The binder covers a patch of the Hedgehog/Intein (Hint) domain-containing protein from Roseovarius formed mainly by two short helices and their adjoining loops, with hydrophobic side chains lying beside a cluster of charges. The binder is a 93-residue helical miniprotein.

Target sequence: MKPALARQDARLPSLNVAEHQAGLLGGALIMTLDGEMRVSDLRPGSRVITRDSGMAVLRAVRHRRVTGRAVRIKASSLGHNRPERDATLPAGQPVLVRDWRAKALFGAEQALVPAERLVDGEFVTLHDNATMTLYELEFDTPHVLYVDGLEVASHLGNHTTT

Starting binder: QKIIIPGSMNVKQSRKESRSIVRRFLKKNEKNKKSERVKEVKKLYKDILKILKKIERAINEGDYEEEEKATIKFLRLFRKLYRIVEEDEEENQ

The predicted pose of the binder on its target:
Amino acid sequence: MKPALARQDARLPSLNVAEHQAGLLGGALIMTLDGEMRVSDLRPGSRVITRDSGMAVLRAVRHRRVTGRAVRIKASSLGHNRPERDATLPAGQPVLVRDWRAKALFGAEQALVPAERLVDGEFVTLHDNATMTLYELEFDTPHVLYVDGLEVASHLGNHTTT
Amino acid sequence: QKIIIPGSMNVKQSRKESRSIVRRFLKKNEKNKKSERVKEVKKLYKDILKILKKIERAINEGDYEEEEKATIKFLRLFRKLYRIVEEDEEENQ
Repeated sequence: MKPALARQDARLPSLNVAEHQAGLLGGALIMTLDGEMRVSDLRPGSRVITRDSGMAVLRAVRHRRVTGRAVRIKASSLGHNRPERDATLPAGQPVLVRDWRAKALFGAEQALVPAERLVDGEFVTLHDNATMTLYELEFDTPHVLYVDGLEVASHLGNHTTT
Repeated sequence: QKIIIPGSMNVKQSRKESRSIVRRFLKKNEKNKKSERVKEVKKLYKDILKILKKIERAINEGDYEEEEKATIKFLRLFRKLYRIVEEDEEENQ
């Protein structure tokens, strides 16, 4: 006897974000009130420019070395001249897309999408077993940041809600 | 605020969007039905519909490897379609 057919949303496979790493490379350039800075140069108190809130103050920064899936995005391949230069992200890093991809994939004008879901094999490529030093940027709330000209979500850590 | 991470692509919406862009292009080009550009768009649309069926089946069967492969192909096909339509619109401004 097969299991019952009561499973809902079987057509909605979950994005396995927990299995794929997120974070930013230390050499990536992030927009701050003090200009573009390397992610590795950020410190608690850094005033980071956000798309959603203007400015946010960095509360903590952590980094770790990981091996996993990386996504390389060629300059200008995501529309609106984004990224401004070739960029590399871990596969689970959410990226804001505002071009044809948002409509094509989700019927939306924009979507926050893990980098691995944007792979096309040509301009956005997947690389297995990449070694990366990933920086996790913690703010009071998640924000959308400007990194190498991409619009990227800050890391989804374990946030306590009030 | 929470980050909204969508699940798999929305195949129903993808099909709807694909149909919309093709209909707009074909209406704009109704006097040039035999052009190579029109032939190419029609072929791309057929291939997109085929790959969307594969994606839908992969999702329903829980075949994540096939879903990933088919989604990559969908994005390649849709980019080609989008570029043809965009170039046509620019030439006819």

Every structure and binding verdict here comes from computation, with no experiment behind it.

At the outset, the binder's third helix lays Phe74, Leu75, Phe78 and Tyr82 over the target's Trp100, Ala104, Leu105 and Leu118, flanked by salt bridges. Its N-terminal loop and first helix reach target residues 103–107. Each round mutates the template, the best design so far, and is judged against it.

Round 1 tries Glu17→Lys + Glu67→Leu, and predicted affinity is far lower. In the template, Glu17 of the first helix rests against the target's Lys103, while Glu67 of the third pairs with target Arg117. The variant has no reliable docking. Putting lysine beside lysine and deleting a salt bridge could each be responsible.

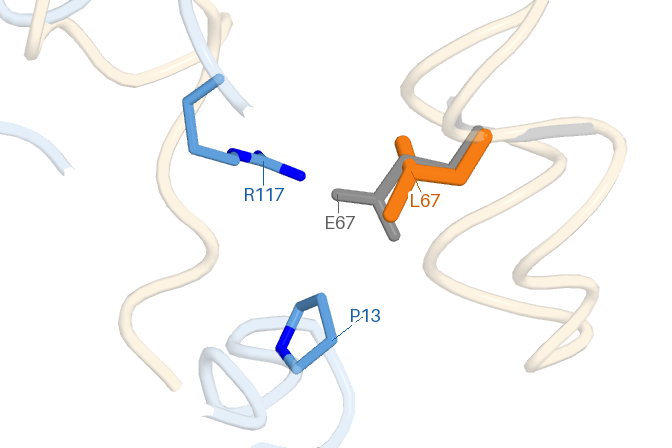
Glu67→Leu, overlaid on the earlier pose near target Pro13 and Arg117, with the old side chain gray, the new one orange and target residues blue. Only one of the repeated predictions is pictured each time, with dashes for its possible hydrogen bonds; the discussion ignores those that don't recur across predictions.

Arg79→Lys + Tyr82→Ile, in round 2, is expected to reduce affinity sharply. Arg79, in the third helix, lies against the target's Trp100 and Phe123 and forms salt bridges with Asp120 and Glu122. Lysine keeps the charge but only the Trp100 contact, perhaps because it lacks arginine's broad, flat guanidinium group. Ile82 also loses the tyrosine's hold on Trp100, so the cost may be shared.

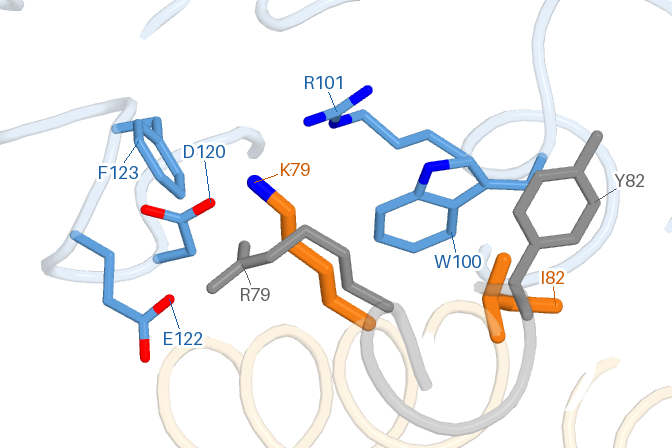
Arg79→Lys + Tyr82→Ile beside target Trp100, Asp120, Glu122 and Phe123.

In round 3, Ile3→Lys + Leu75→Phe is much inferior by the score. Ile3, in the N-terminal loop, touches the target's Leu112, Pro142 and Leu156, and Leu75 sits among target Trp100, Leu105 and Leu118. No dependable pose emerges for the variant. A charge is a poor match for the first site, and a ring may crowd the second.

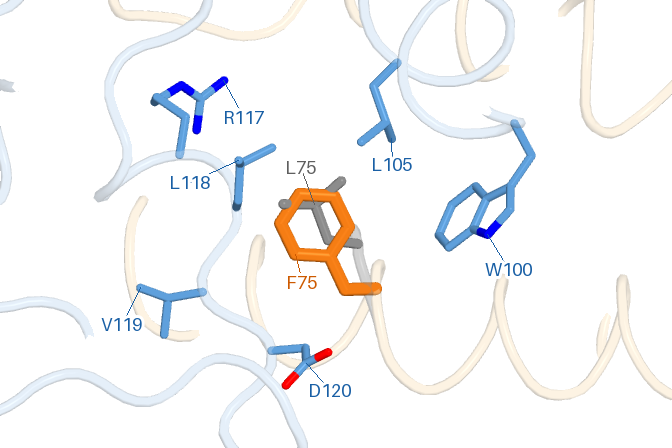
Leu75→Phe among target Trp100, Leu105 and Leu118.

Round 4 brings Ile59→Thr, which leaves predicted affinity essentially unchanged. Neither side chain at this second-helix position makes lasting contact with the target, although the pose shifts. The starting design remains the template.

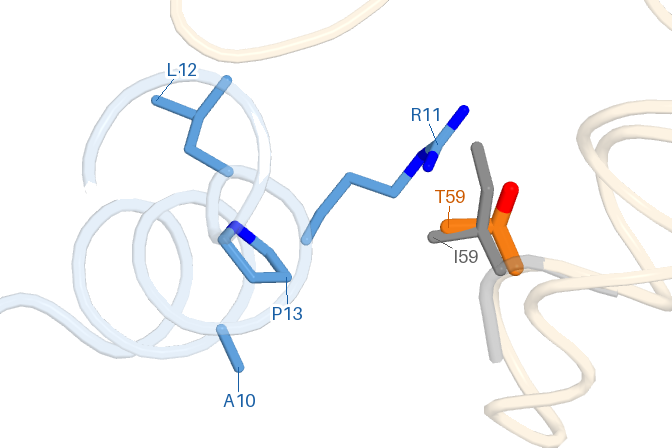
Ile59→Thr, shown with target Ala10, Arg11, Leu12 and Pro13.

With Ser14→Leu + Arg79→Tyr in round 5, predicted affinity falls steeply. Ser14, in the first helix, hydrogen-bonds to the backbone of target Ala104, which a leucine side chain cannot do. Tyrosine likewise cannot reproduce the salt bridges of Arg79. The variant cannot be placed with confidence, and the two effects cannot be separated.

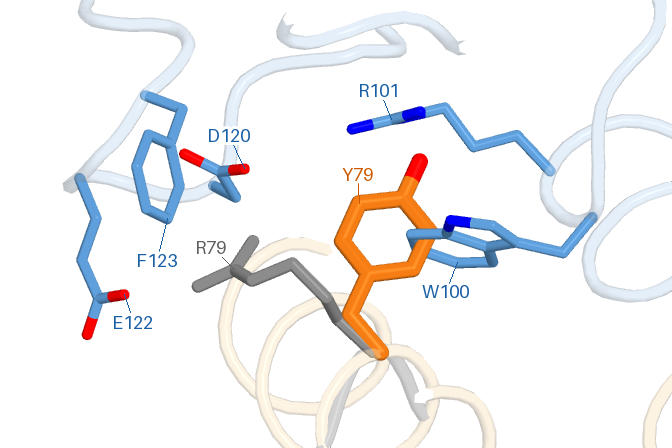
Arg79→Tyr, overlaid on the earlier pose near target Trp100, Asp120, Glu122 and Phe123.

Round 6 makes the single mutation Ile72→Ser, which is expected to enhance affinity. The isoleucine, in the third helix, leans on the target's Val119 and Asp120, whereas serine hydrogen-bonds to the Val119 backbone. The pose adjusts, and binder Ser14 gains a second backbone hydrogen bond, to target Leu105. This loop seems to suit a small polar partner better than a hydrophobic one. Ser72 joins the template.

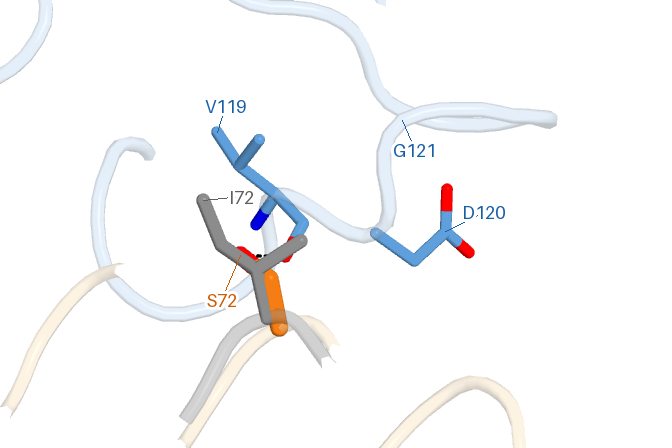
Ile72→Ser beside target Val119, Asp120 and Gly121.

Glu68→Tyr + Phe78→Tyr, in round 7, is inferior by the score. Glu68, in the third helix, has a salt bridge to the target's Arg69 but also lies near the like charge of Glu116. Tyrosine gives up both for contact with target Val119. Tyr78 meets target Trp100 and Ala104 just as phenylalanine does. The unreplaced salt bridge may matter, or the added hydroxyl at 78 may sit poorly in hydrophobic surroundings.

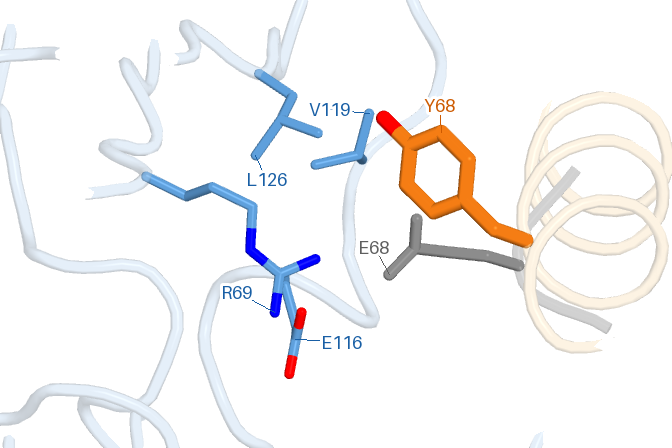
Glu68→Tyr with target Arg69, Glu116 and Val119.

Round 8 tests Glu65→Asp, and the score is about level. Neither acid at this third-helix position engages the target consistently. A shift in pose brings binder Tyr64 against target Asn16 without evident benefit, and Glu65 is kept.

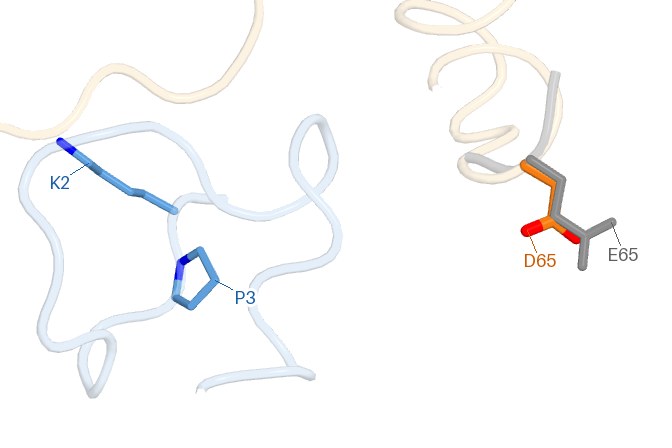
Glu65→Asp, shown with target Lys2 and Pro3.

For Glu17→Leu + Phe78→Met in round 9, predicted affinity is much lower. The template's Glu17 touches target Lys103 and Gly107, and its Phe78 covers Trp100 and Ala104. The variant docks differently, with Leu17 against the target's Leu33 and Ile49 and Met78 only grazing Met31. Losing the ring may weaken the original site, while an exposed leucine may favor another hydrophobic patch.

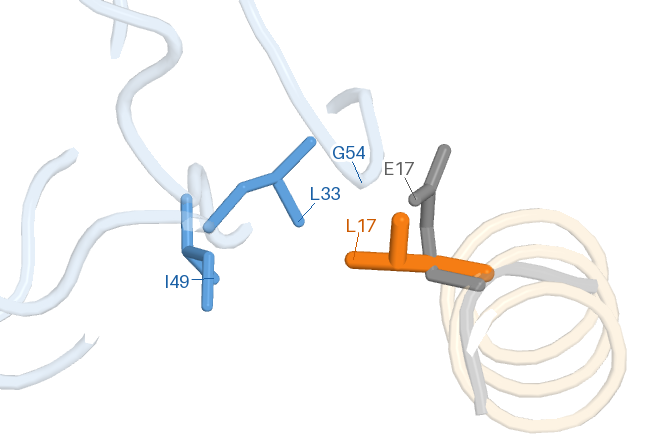
Glu17→Leu, with the old binder overlaid on the new pose, near target Leu33, Ile49 and Gly54.

Round 10 pairs Ser14→Leu + Tyr64→Asp, a combination expected to reduce affinity greatly. Ser14 now bonds to the target backbone at both Ala104 and Leu105. Tyr64, in the third helix, contacts target Arg7 and hydrogen-bonds to Glu116. The variant yields no trustworthy pose. Leucine again removes the hydroxyl at 14, and aspartate would offer an acid to an acidic partner.

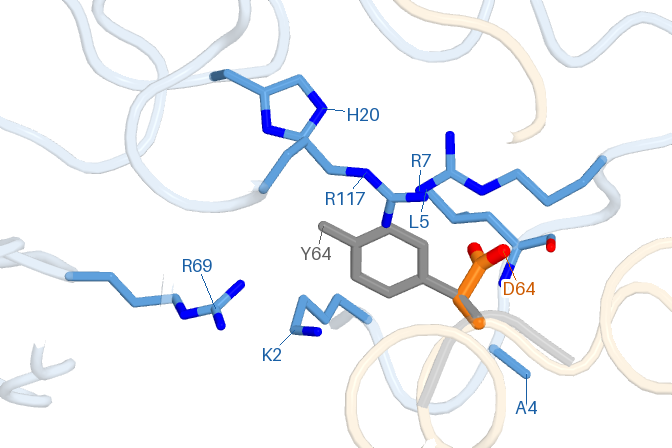
Tyr64→Asp, overlaid on the earlier pose near target Arg7, His20, Arg69 and Arg117.

In round 11, Gln13→Tyr + Arg79→Phe gives lower predicted affinity. Tyr13, in the first helix, keeps glutamine's contact with target Phe106 and adds Gly107. Phe79 still meets the target's Trp100 and Phe123, but cannot pair with Asp120 or Glu122. The pose moves, and binder Ser14 loses its bond to Leu105. Aromatic packing probably does only part of arginine's job, though Tyr13 could also contribute to the decline.

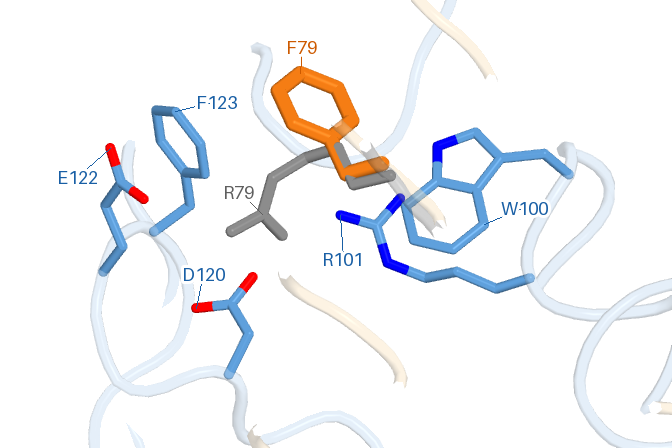
Arg79→Phe among target Trp100, Asp120, Glu122 and Phe123.

Ser72→Val, in round 12, is inferior by the score. The pose shifts, and valine trades the hydrogen bond to the target's Val119 backbone for the same contacts isoleucine made, with Val119 and Asp120. Two branched hydrophobic residues have now each been compared directly with serine, which supports the inference that its hydroxyl, perhaps with its small size, is what helps.

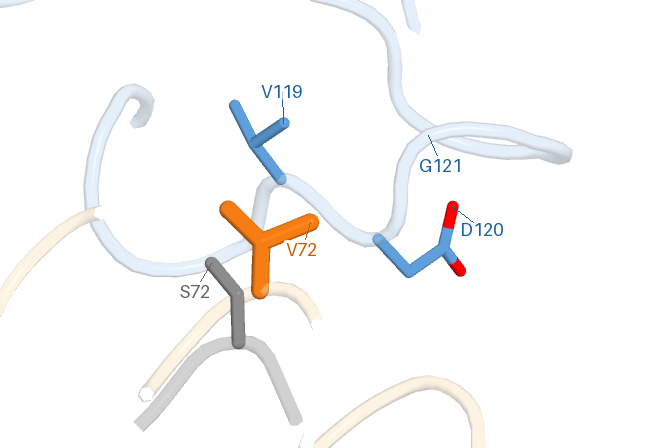
Ser72→Val beside target Val119, Asp120 and Gly121.

Round 13 introduces Glu17→Met + Tyr82→Ile, and predicted affinity drops. Met17 keeps target Lys103 and exchanges Gly107 for Ala104, while Ile82 this time still reaches Trp100. As the binder resettles, its Ile3 and Ile4 gain contacts with target Gln110, Ala108 and Ala111. However, binder Gln13 leaves Phe106, Ser14 loses its bond to Leu105, and Arg76 no longer rests on Asp120. The gains in the loop apparently do not repay the losses along the helices.

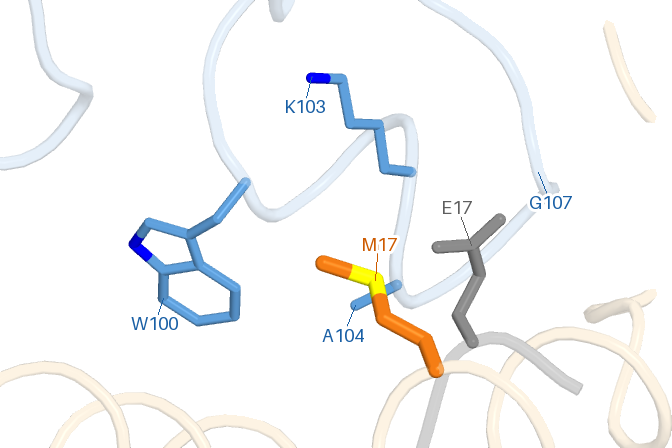
Glu17→Met near target Trp100, Lys103, Ala104 and Gly107.

Ile5→Asp + Ser14→Ala, in round 14, is far inferior by the score. Ile5, in the N-terminal loop, lies against target Leu112, and aspartate lets that contact go. Ala14 only brushes target Ala104, with both hydrogen bonds gone. In the shifted pose, binder Glu17 gains Ala104, but Gln13 and Arg76 again lose their packing. Since a small replacement at 14 fares badly as well as a large one, the hydroxyl probably matters, although it is never removed on its own.

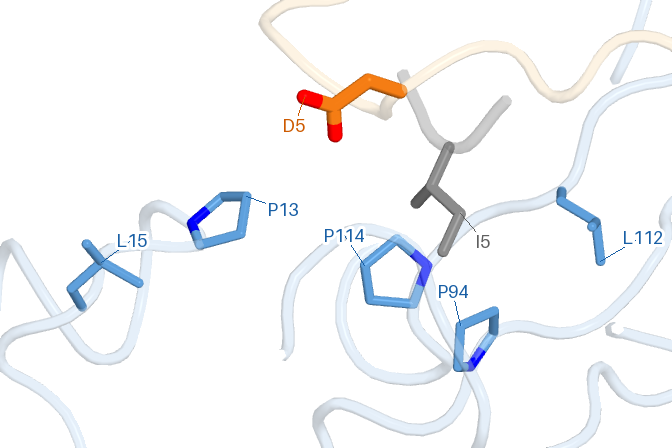
Ile5→Asp, shown with target Pro13, Leu15, Leu112 and Pro114.

Round 15 tries Glu68→Leu + Glu87→Asp, and predicted affinity is higher. Leu68 lies against the target's Glu116 and Arg117, removing a like-charge approach to Glu116 along with the salt bridge to Arg69. As the pose shifts, binder Glu65 takes over that bridge, and Tyr64 also settles against Glu116 and Arg117. No such handover appears with Tyr68, which may explain the difference. Position 87, farther along the third helix, has no persistent target contact before or after, so Leu68 is the likelier cause, though it is not isolated. Both mutations are carried forward.

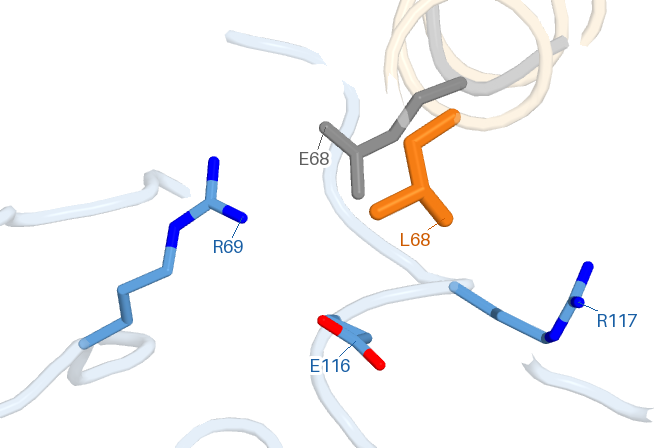
Glu68→Leu with target Arg69, Glu116 and Arg117.

The best design therefore carries Glu68→Leu + Ile72→Ser + Glu87→Asp. Its interface is modelled with confidence, and its predicted affinity is far higher than that of the starting binder.

Final binder: QKIIIPGSMNVKQSRKESRSIVRRFLKKNEKNKKSERVKEVKKLYKDILKILKKIERAINEGDYEEELKATSKFLRLFRKLYRIVEDDEEENQ

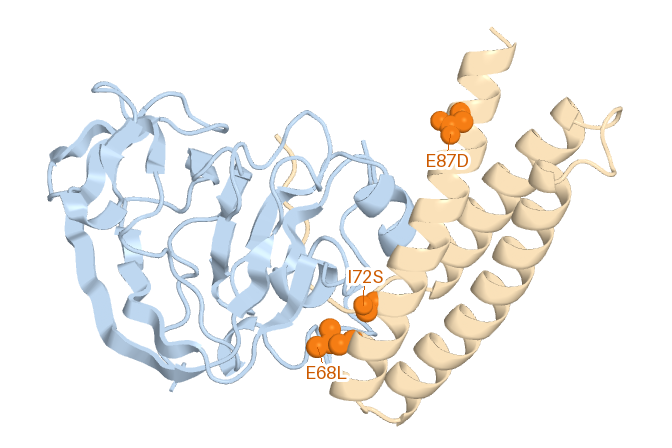
The whole final complex, with the target pale blue, the binder pale orange and the side chains that differ from the start as orange spheres.

On this target, the predictions favor a hydrophobic center with well-placed polar groups around it. Binder Phe74, Leu75, Phe78 and Tyr82 cover the target's Trp100, Ala104, Leu105 and Leu118, while Ile3 holds Leu112. Small hydroxyl side chains at 14 and 72 bond to the target backbone at Ala104, Leu105 and Val119. Arginine at 79 both packs against target Trp100 and Phe123 and pairs with Asp120 and Glu122. Glutamates at 65 and 67 answer target Arg69 and Arg117, Tyr64 bonds to Glu116 with Leu68 beside it, and Glu17 stays next to Lys103.

The predictions most directly disfavor a branched hydrophobic residue at 72. On the weaker evidence of paired mutations, they also argue against replacing Ser14, Glu17 or Arg79, putting charges at 3 or 5, altering the central hydrophobic residues, or placing an acid next to target Glu116.